The site on DUF170, a protein from Prochlorococcus, poses a mixed chemical problem. Greasy valine and isoleucine side chains lie next to acidic ones, and polar loops and a glycine-rich tail border them. A binder has to cover the nonpolar surface without leaving the nearby charges and backbone groups short of partners.

The target sequence: MKIIVNGKEKNIEIGNEKALLSSALKLLGYKPKTIVVEVNDLIINSNKWDNQILKEGDKLEIVSIVGGG

The starting binder, a nanobody (VHH) of 126 residues: QVQLVESGGGLVQAGGSLRLSCAASGRTSSILFMGWFRQAQGKEREFVATILWRLGRPYYTNSVKGRFTISRDDATNTVYLQMNSLKPEDTAIYYCAAILRGDDHPSLGESGFNYWGQGTQVTVSS

Co-folded model of the target and the binder:
């Protein structure tokens, strides 16, 4: 499926029936508890990542929160 | 894509307070984080505080927790830093910085912020 991550198109292959946000974050190489995630301009709390279904063309904004210091 | 203008810096005695402001213009609807860094003479620029714009969720470096409060006014696209109980070690140039949606490699470190103001001097005398 094609999604937009931080302004860049990414093609990801999720090998289950549901394209979960948690699975996409793992495939993209992000660690839990190190990021803030927005899907289509809405913040998604980490406790909901296993329930958020991604769709073709979804826009993800992923910001690292552990590099500050 | 955005322009950031800081104000509110100055000279203050230790224990005093200052409030910094940073007004954003341009593509302000794309702001994801807005916040503050500081650079003391002879040191690297360091993170102070930021606010996740949509939720108003603040993040602080440890040395300022309990003394500094970051806030925002969504209507004016302005972020504020209320600095209380100031110490001489808080002396620095304070820079406003922003992360916009679509920015490459965003993070709360200096290299993750792509938009910067010109800075405002804060001097805390003993």
């Amino acid at each position: 499926m094609k999604i937009i991550v931080n302004g860049k198109e990414k093609n990801i292959e999720i090998g289950n029936e549901k394209a979960l946000l948690s699975s996409a974050l793992k495939l993209l190489g992000y660690k839990p508890k190190t990021i803030v995630v927005e899907v289509n301009d809405l913040i998604i709390n980490s406790n909901k990542w296993d329930n958020q279904i991604l769709k073709e063309g979804d826009k993800l904004e992923i910001v690292s929160i552990v590099g500050g210091g | 894509q955005v322009q950031l203008v800081e104000s509110g810096g100055g000279l203050v005695q230790a224990g005093g307070s200052l409030r910094l402001s940073c007004a954003a213009s341009g593509r302000t609807s794309s702001i994801l984080f807005m916040g503050w860094f500081r650079q003391a003479q002879g040191k690297e620029r360091e993170f102070v505080a930021t606010i996740l714009w949509r939720l108003g969720r603040p993040y602080y470096t440890n040395s300022v927790k309990g003394r500094f409060t970051i806030s925002r006014d969504d209507a004016t696209n302005t972020v504020y830093l209320q600095m209380n109980s100031l110490k001489p070690e808080d002396t620095a140039i304070y820079y406003c910085a922003a992360i916009l949606r679509g920015d490459d490699h965003p993070s709360l470190g200096e290299s993750g912020f792509n938009y910067w103001g010109q800075g405002t001097q804060v001097t805390v005398s003993s």

Residues are numbered sequentially along each chain, not by an antibody convention. Every structure and outcome here is a computed prediction, and none comes from an assay. Each step makes a substitution in the parent, meaning the best design so far, and is judged against it.

Q: In the binder's CDR1, Phe33 rests against the target's Val36 and Val63. What does F33E do?

A: The modelled interface deteriorates sharply, and the variant has no reliable placement on the target. Glutamate probably removes nonpolar cover from the valines and brings a charge they cannot compensate. Phe33 stays.

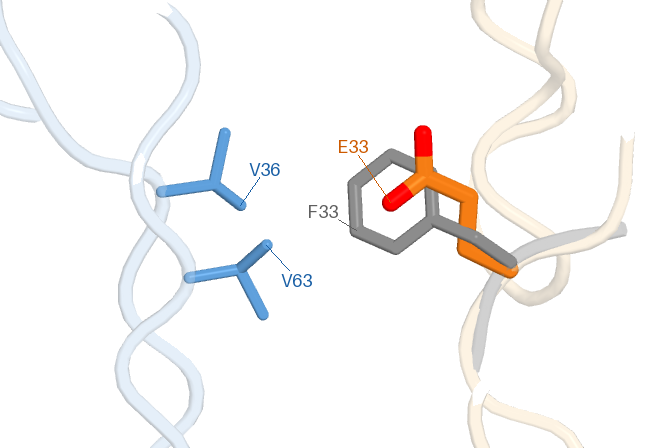
F33E laid onto the parent's pose by Val36 and Val63, with the old side chain gray, the new one orange and target residues blue. Here and below, any dashes link polar atoms that lie close in one sampled model; the text counts only contacts that most of the models share.

Q: Arg54, in the binder's CDR2, hydrogen-bonds to the backbone of the target's Asp41. How does R54M compare?

A: Predicted binding is essentially unchanged, so the parent is kept. Methionine gives up the hydrogen bond and lies against the target's Leu42 and Ile43. The nonpolar contact seems to repay the polar one that is lost.

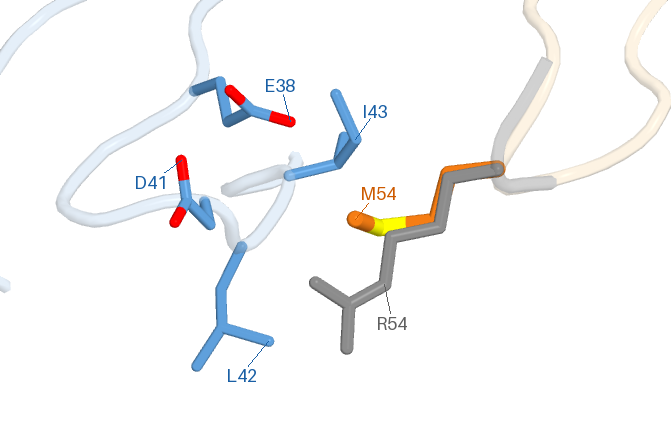
R54M with the target's Glu38, Asp41, Leu42 and Ile43.

Q: The binder's Arg101, in CDR3, forms salt bridges with the target's Glu38 and Asp41 and leans on Glu61. What follows from R101Y?

A: Predicted binding is much weaker, and no convincing complex emerges. Tyrosine can donate a hydrogen bond but has no positive charge, which this acidic cluster probably needs. Arg101 is retained.

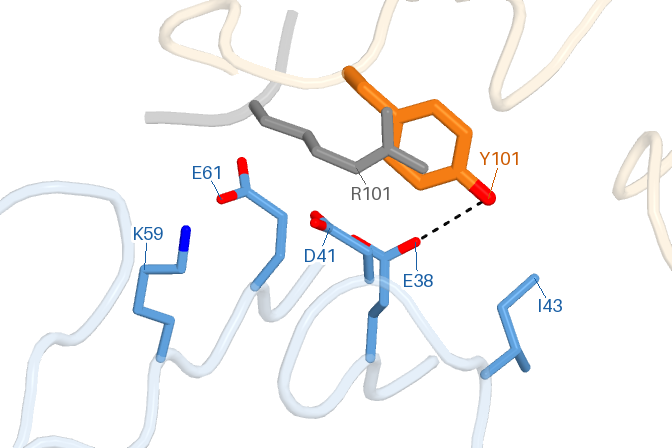
R101Y near the target's Glu38, Asp41 and Glu61.

Q: R54H puts histidine in place of the binder arginine that reaches the backbone of the target's Asp41. Is it expected to help or hurt?

A: It is expected to hurt, and the parent stands. The binder's position becomes uncertain, so new contacts cannot be read. A short, rigid ring may reproduce neither arginine's hydrogen bond nor methionine's flexible packing.

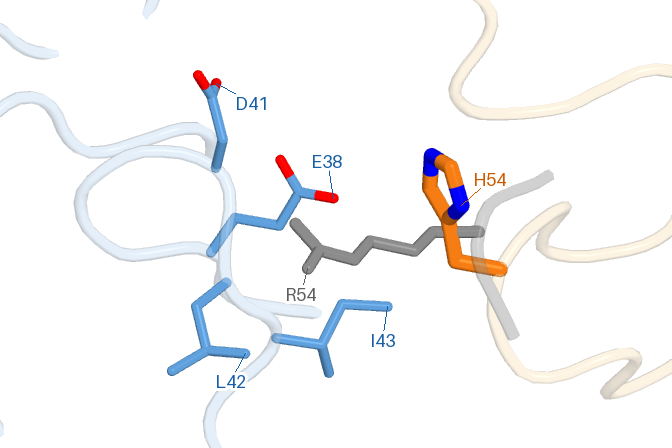
R54H beside the target's Asp41, Leu42 and Ile43.

Q: Leu55, in the binder's CDR2, sits against the target's Ile43. What happens with L55D?

A: The modelled interface improves, and this variant becomes the parent. Aspartate still touches Ile43, and the gains appear elsewhere: the binder's Leu32 meets the target's Glu38, Arg54 meets Ile43, and Arg57 hydrogen-bonds to the target's Asn45. An acid has no obvious advantage beside isoleucine, so the benefit probably comes from the surrounding loops settling differently.

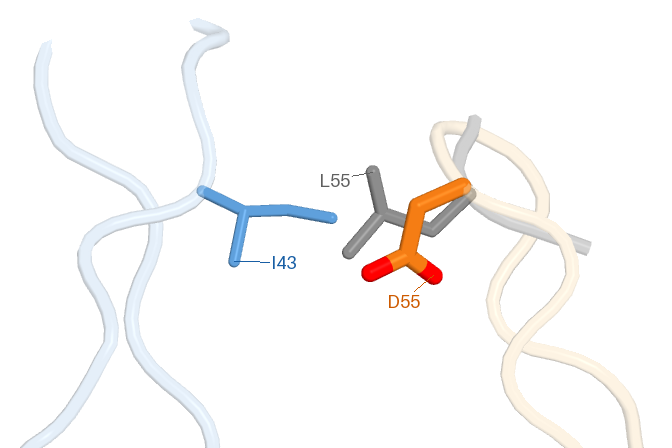
L55D next to the target's Ile43.

Q: The binder's Ser107, in CDR3, lies against the target's Ser64. How does S107N fare on the parent carrying Asp55?

A: It is far inferior by the score and is dropped. With no trustworthy arrangement of the two proteins, the contacts offer no explanation. The binder residues on either side hydrogen-bond to the backbone of Ser64, so this stretch may be sensitive to small disturbances.

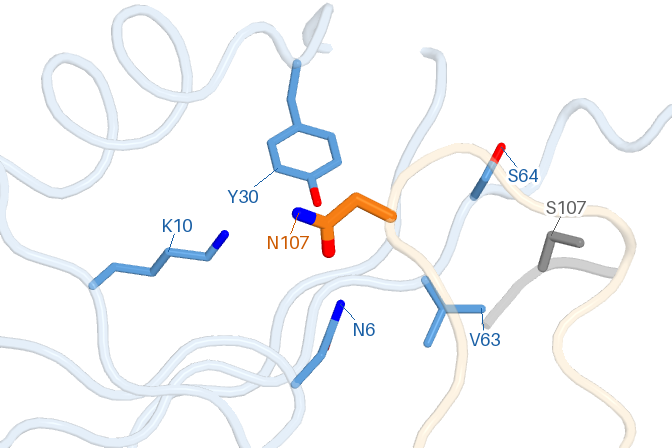
S107N laid onto the parent's pose near the target's Asn6, Val63 and Ser64.

Q: The binder's Arg54 now touches the target's Ile43 as well as bonding to the Asp41 backbone. What is the effect of R54I?

A: Predicted binding is weaker, so Arg54 remains. Isoleucine keeps the Ile43 contact but not the hydrogen bond. The binder's Arg101 gains packing against the target's Glu38, but Leu32 loses the target's Glu38 and Val63, and the binder's Leu52 loses the target's Val36. Branching close to the backbone may push these neighbors out of place.

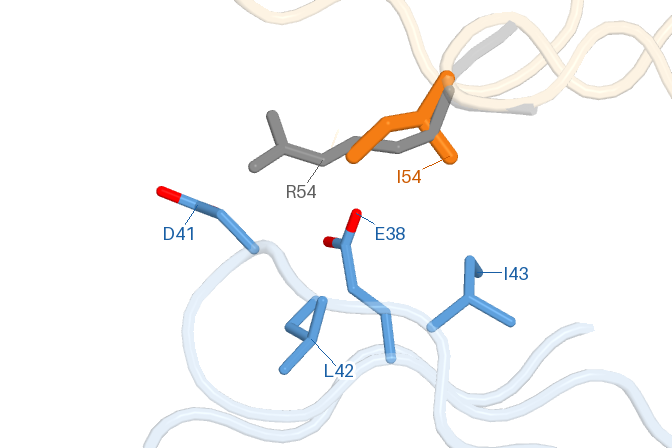
R54I with the target's Asp41, Leu42 and Ile43.

Q: Gly102, in the binder's CDR3, hydrogen-bonds through its backbone to the target's Glu61. What comes of G102D?

A: The substitution is predicted to destabilize the complex greatly, leaving no dependable binding mode, and it is discarded. Aspartate would set a negative charge beside Glu61. The loop may also need glycine's small size or backbone freedom, and this step cannot separate those causes.

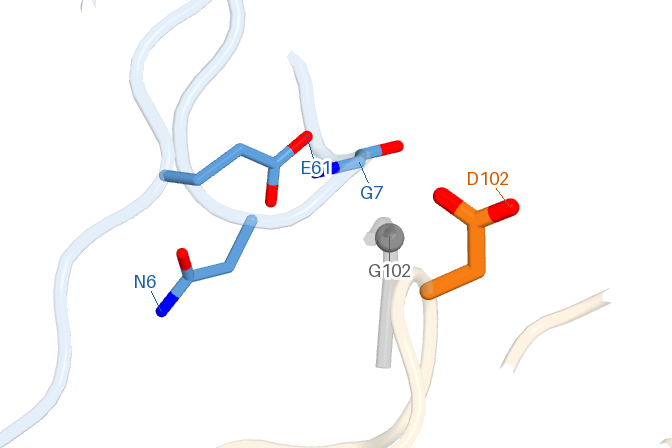
G102D near the target's Asn6, Gly7 and Glu61.

Q: R54L replaces the binder's Arg54, which contacts the target's Asp41 backbone and Ile43, with an isomer of isoleucine. How does it compare?

A: It is about level with the parent, which is kept. Like methionine, leucine lies against the target's Leu42 and Ile43. It branches farther from the backbone than isoleucine does, which suggests that shape matters here as well as greasiness.

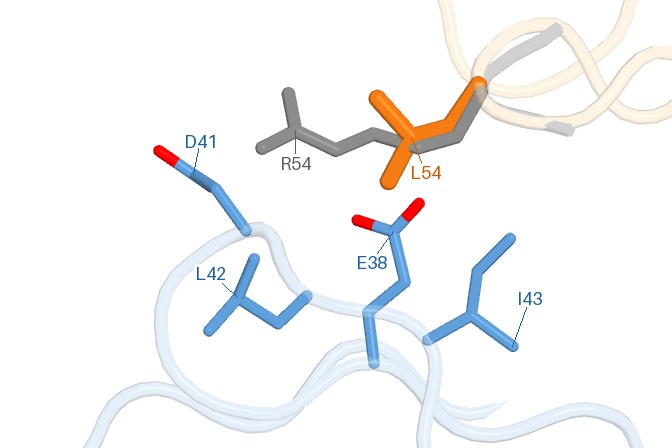
R54L beside the target's Asp41, Leu42 and Ile43.

Q: In the current parent, the binder's Phe33 rests on the target's Val63. What does F33L do?

A: Predicted binding is far weaker, with no well-defined docking, and Phe33 is kept. Leucine is nonpolar, so charge cannot be the whole story at this position. Taken with the glutamate result, this points to a need for the ring's size or flat shape.

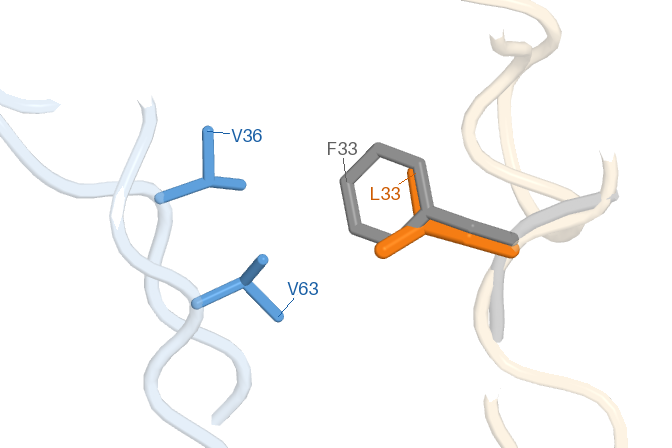
F33L with the target's Val36 and Val63.

Q: Ile99, in the binder's CDR3, only grazes the target's Val63. What follows from I99L?

A: The modelled interface deteriorates severely, and the variant, which finds no consistent position, is set aside. So slight a contact does not explain the loss. Ile99 may support the shape of CDR3 from within the binder.

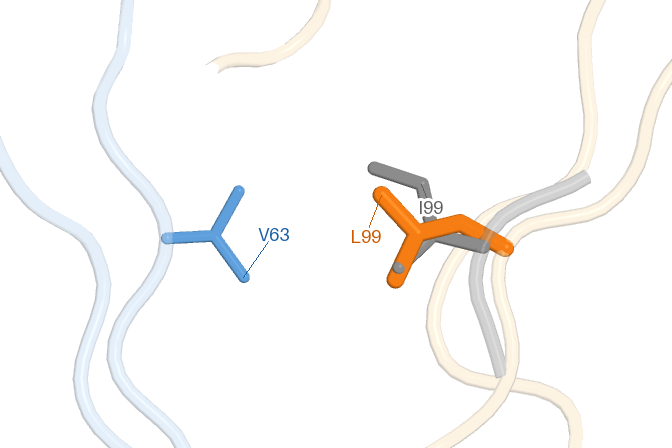
I99L near the target's Val63.

Q: S107R puts a long, positive side chain where the binder's Ser107 meets the target's Ser64. Is it expected to help or hurt?

A: It is expected to hurt a great deal, and Ser107 stays. No credible pose is found. Arginine may be too bulky where the two backbones run close together, although crowding is only an inference.

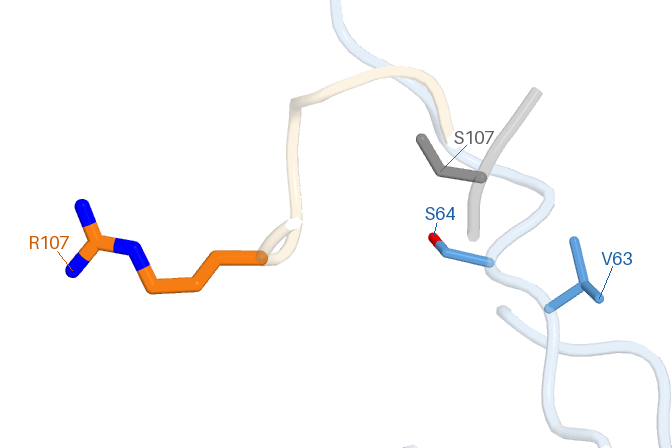
S107R laid onto the parent's pose by the target's Val63 and Ser64.

Q: Leu108, in the binder's CDR3, makes a backbone-to-backbone hydrogen bond with the target's Ser64 and presses against Ile65. What happens with L108E?

A: The variant is much inferior by the score, lacks a reliable placement and is not carried forward. Glutamate could in principle make the same backbone bond, so the likelier cause is a charge replacing the nonpolar cover on Ile65.

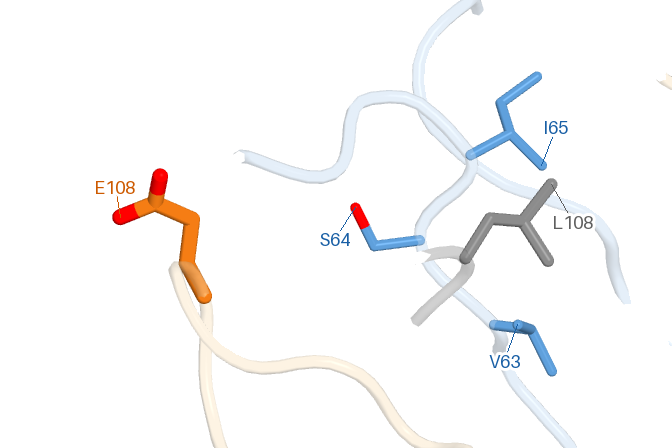
L108E laid onto the parent's pose by the target's Val63, Ser64 and Ile65.

Q: The binder's Gly109, also in CDR3, has no lasting contact with the target. What is the effect of G109S?

A: It is predicted to stabilize the complex, and Ser109 joins Asp55 in the new parent. Serine just brushes Gly67 and Gly68 in the target's tail, which hardly accounts for the gain. Being less flexible than glycine, it may steady the adjoining stretch that pairs with the target's Ser64.

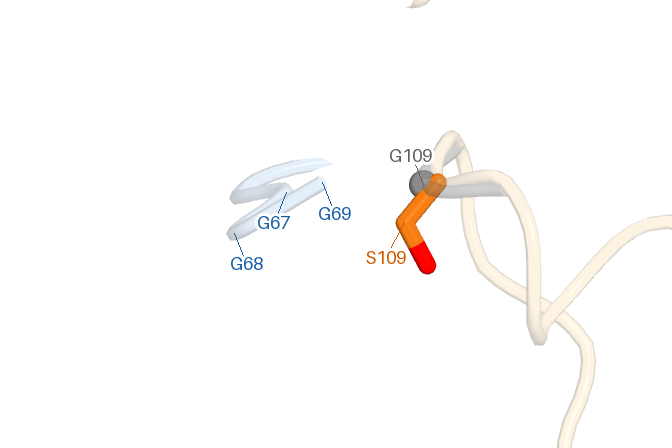
G109S near the target's Gly67, Gly68 and Gly69.

Q: R54S puts a small polar residue in place of the binder's Arg54, which still contacts the target's Asp41 backbone and Ile43. How does it fare?

A: Predicted binding is stronger, and Ser54 is carried forward with Asp55 and Ser109. Serine gives up both old contacts and hydrogen-bonds to the target's Glu38. A compact hydroxyl seems to suit this spot, supplying a polar partner that the nonpolar replacements could not, with little bulk to disturb its neighbors.

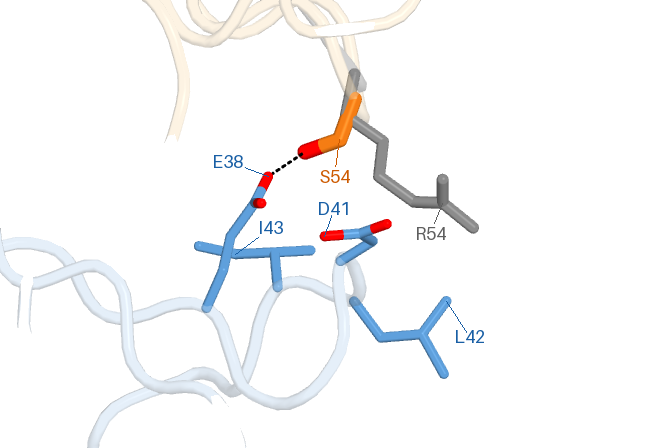
R54S with the target's Glu38, Asp41, Leu42 and Ile43.

Q: The binder's Ser107 still lies against the target's Ser64. What does S107N do in a parent that now includes Ser54 and Ser109?

A: The modelled interface is about as good as the parent's, so Ser107 is kept. Asparagine takes over the contact with Ser64. The same substitution was very costly earlier, so it cannot simply be too large. Ser54, Ser109 or both may make the complex more tolerant, but their effects on this position are not separated.

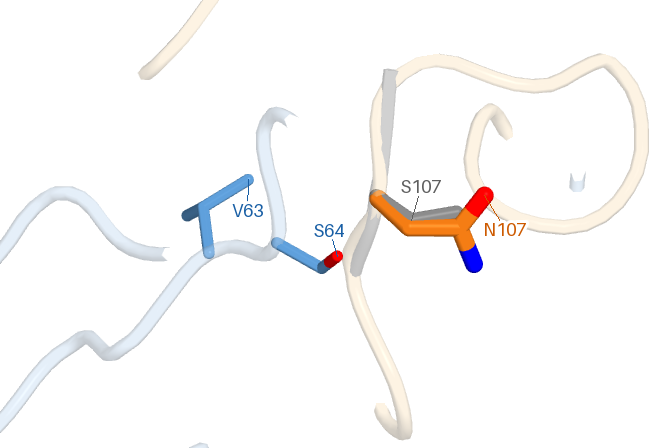
S107N beside the target's Val63 and Ser64.

The best design overall carries R54S, L55D and G109S. Its predicted binding is much stronger than that of the starting nanobody, and its interface is modelled with confidence.

Its sequence: QVQLVESGGGLVQAGGSLRLSCAASGRTSSILFMGWFRQAQGKEREFVATILWSDGRPYYTNSVKGRFTISRDDATNTVYLQMNSLKPEDTAIYYCAAILRGDDHPSLSESGFNYWGQGTQVTVSS

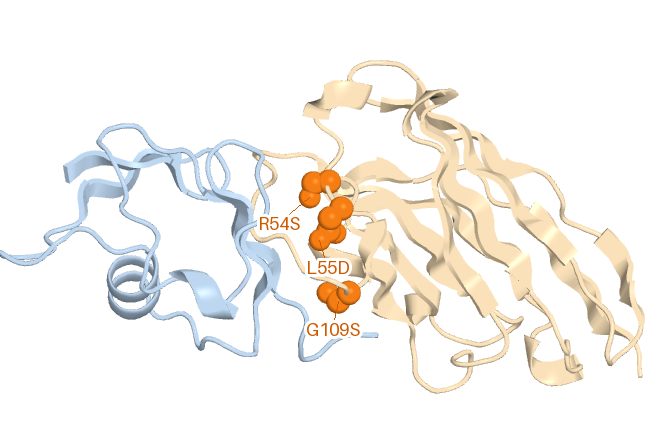
The whole final complex, with the target pale blue, the binder pale orange and the side chains that differ from the start as orange spheres.

What the predictions favor against this target begins with a CDR3 that follows the segment from Glu61 to Ile65. The binder's Pro106 and Leu108 pair with the backbone of the target's Ser64, Gly102 bonds to Glu61, and leucine at 108 covers Ile65. The target's acidic Glu38 and Asp41 call for a positive partner, supplied by Arg101, while the binder's Asp104 pairs with the target's Lys8, an interaction no step tests. Over the target's Val63, the models prefer phenylalanine at binder position 33, with isoleucine nearby at 99.

The predicted gains lie around this core. They favor a small hydrogen-bond donor at binder position 54 facing the target's Glu38, aspartate at 55 with Arg57 reaching the target's Asn45, and serine at 109 by the target's tail. They argue against acids at binder positions 33, 102 and 108, tyrosine at 101, histidine or isoleucine at 54, and even a conservative leucine at 33 or 99. At 107, serine is the safest choice: arginine is strongly disfavored where tried, and asparagine is tolerated in only one of the backgrounds tested.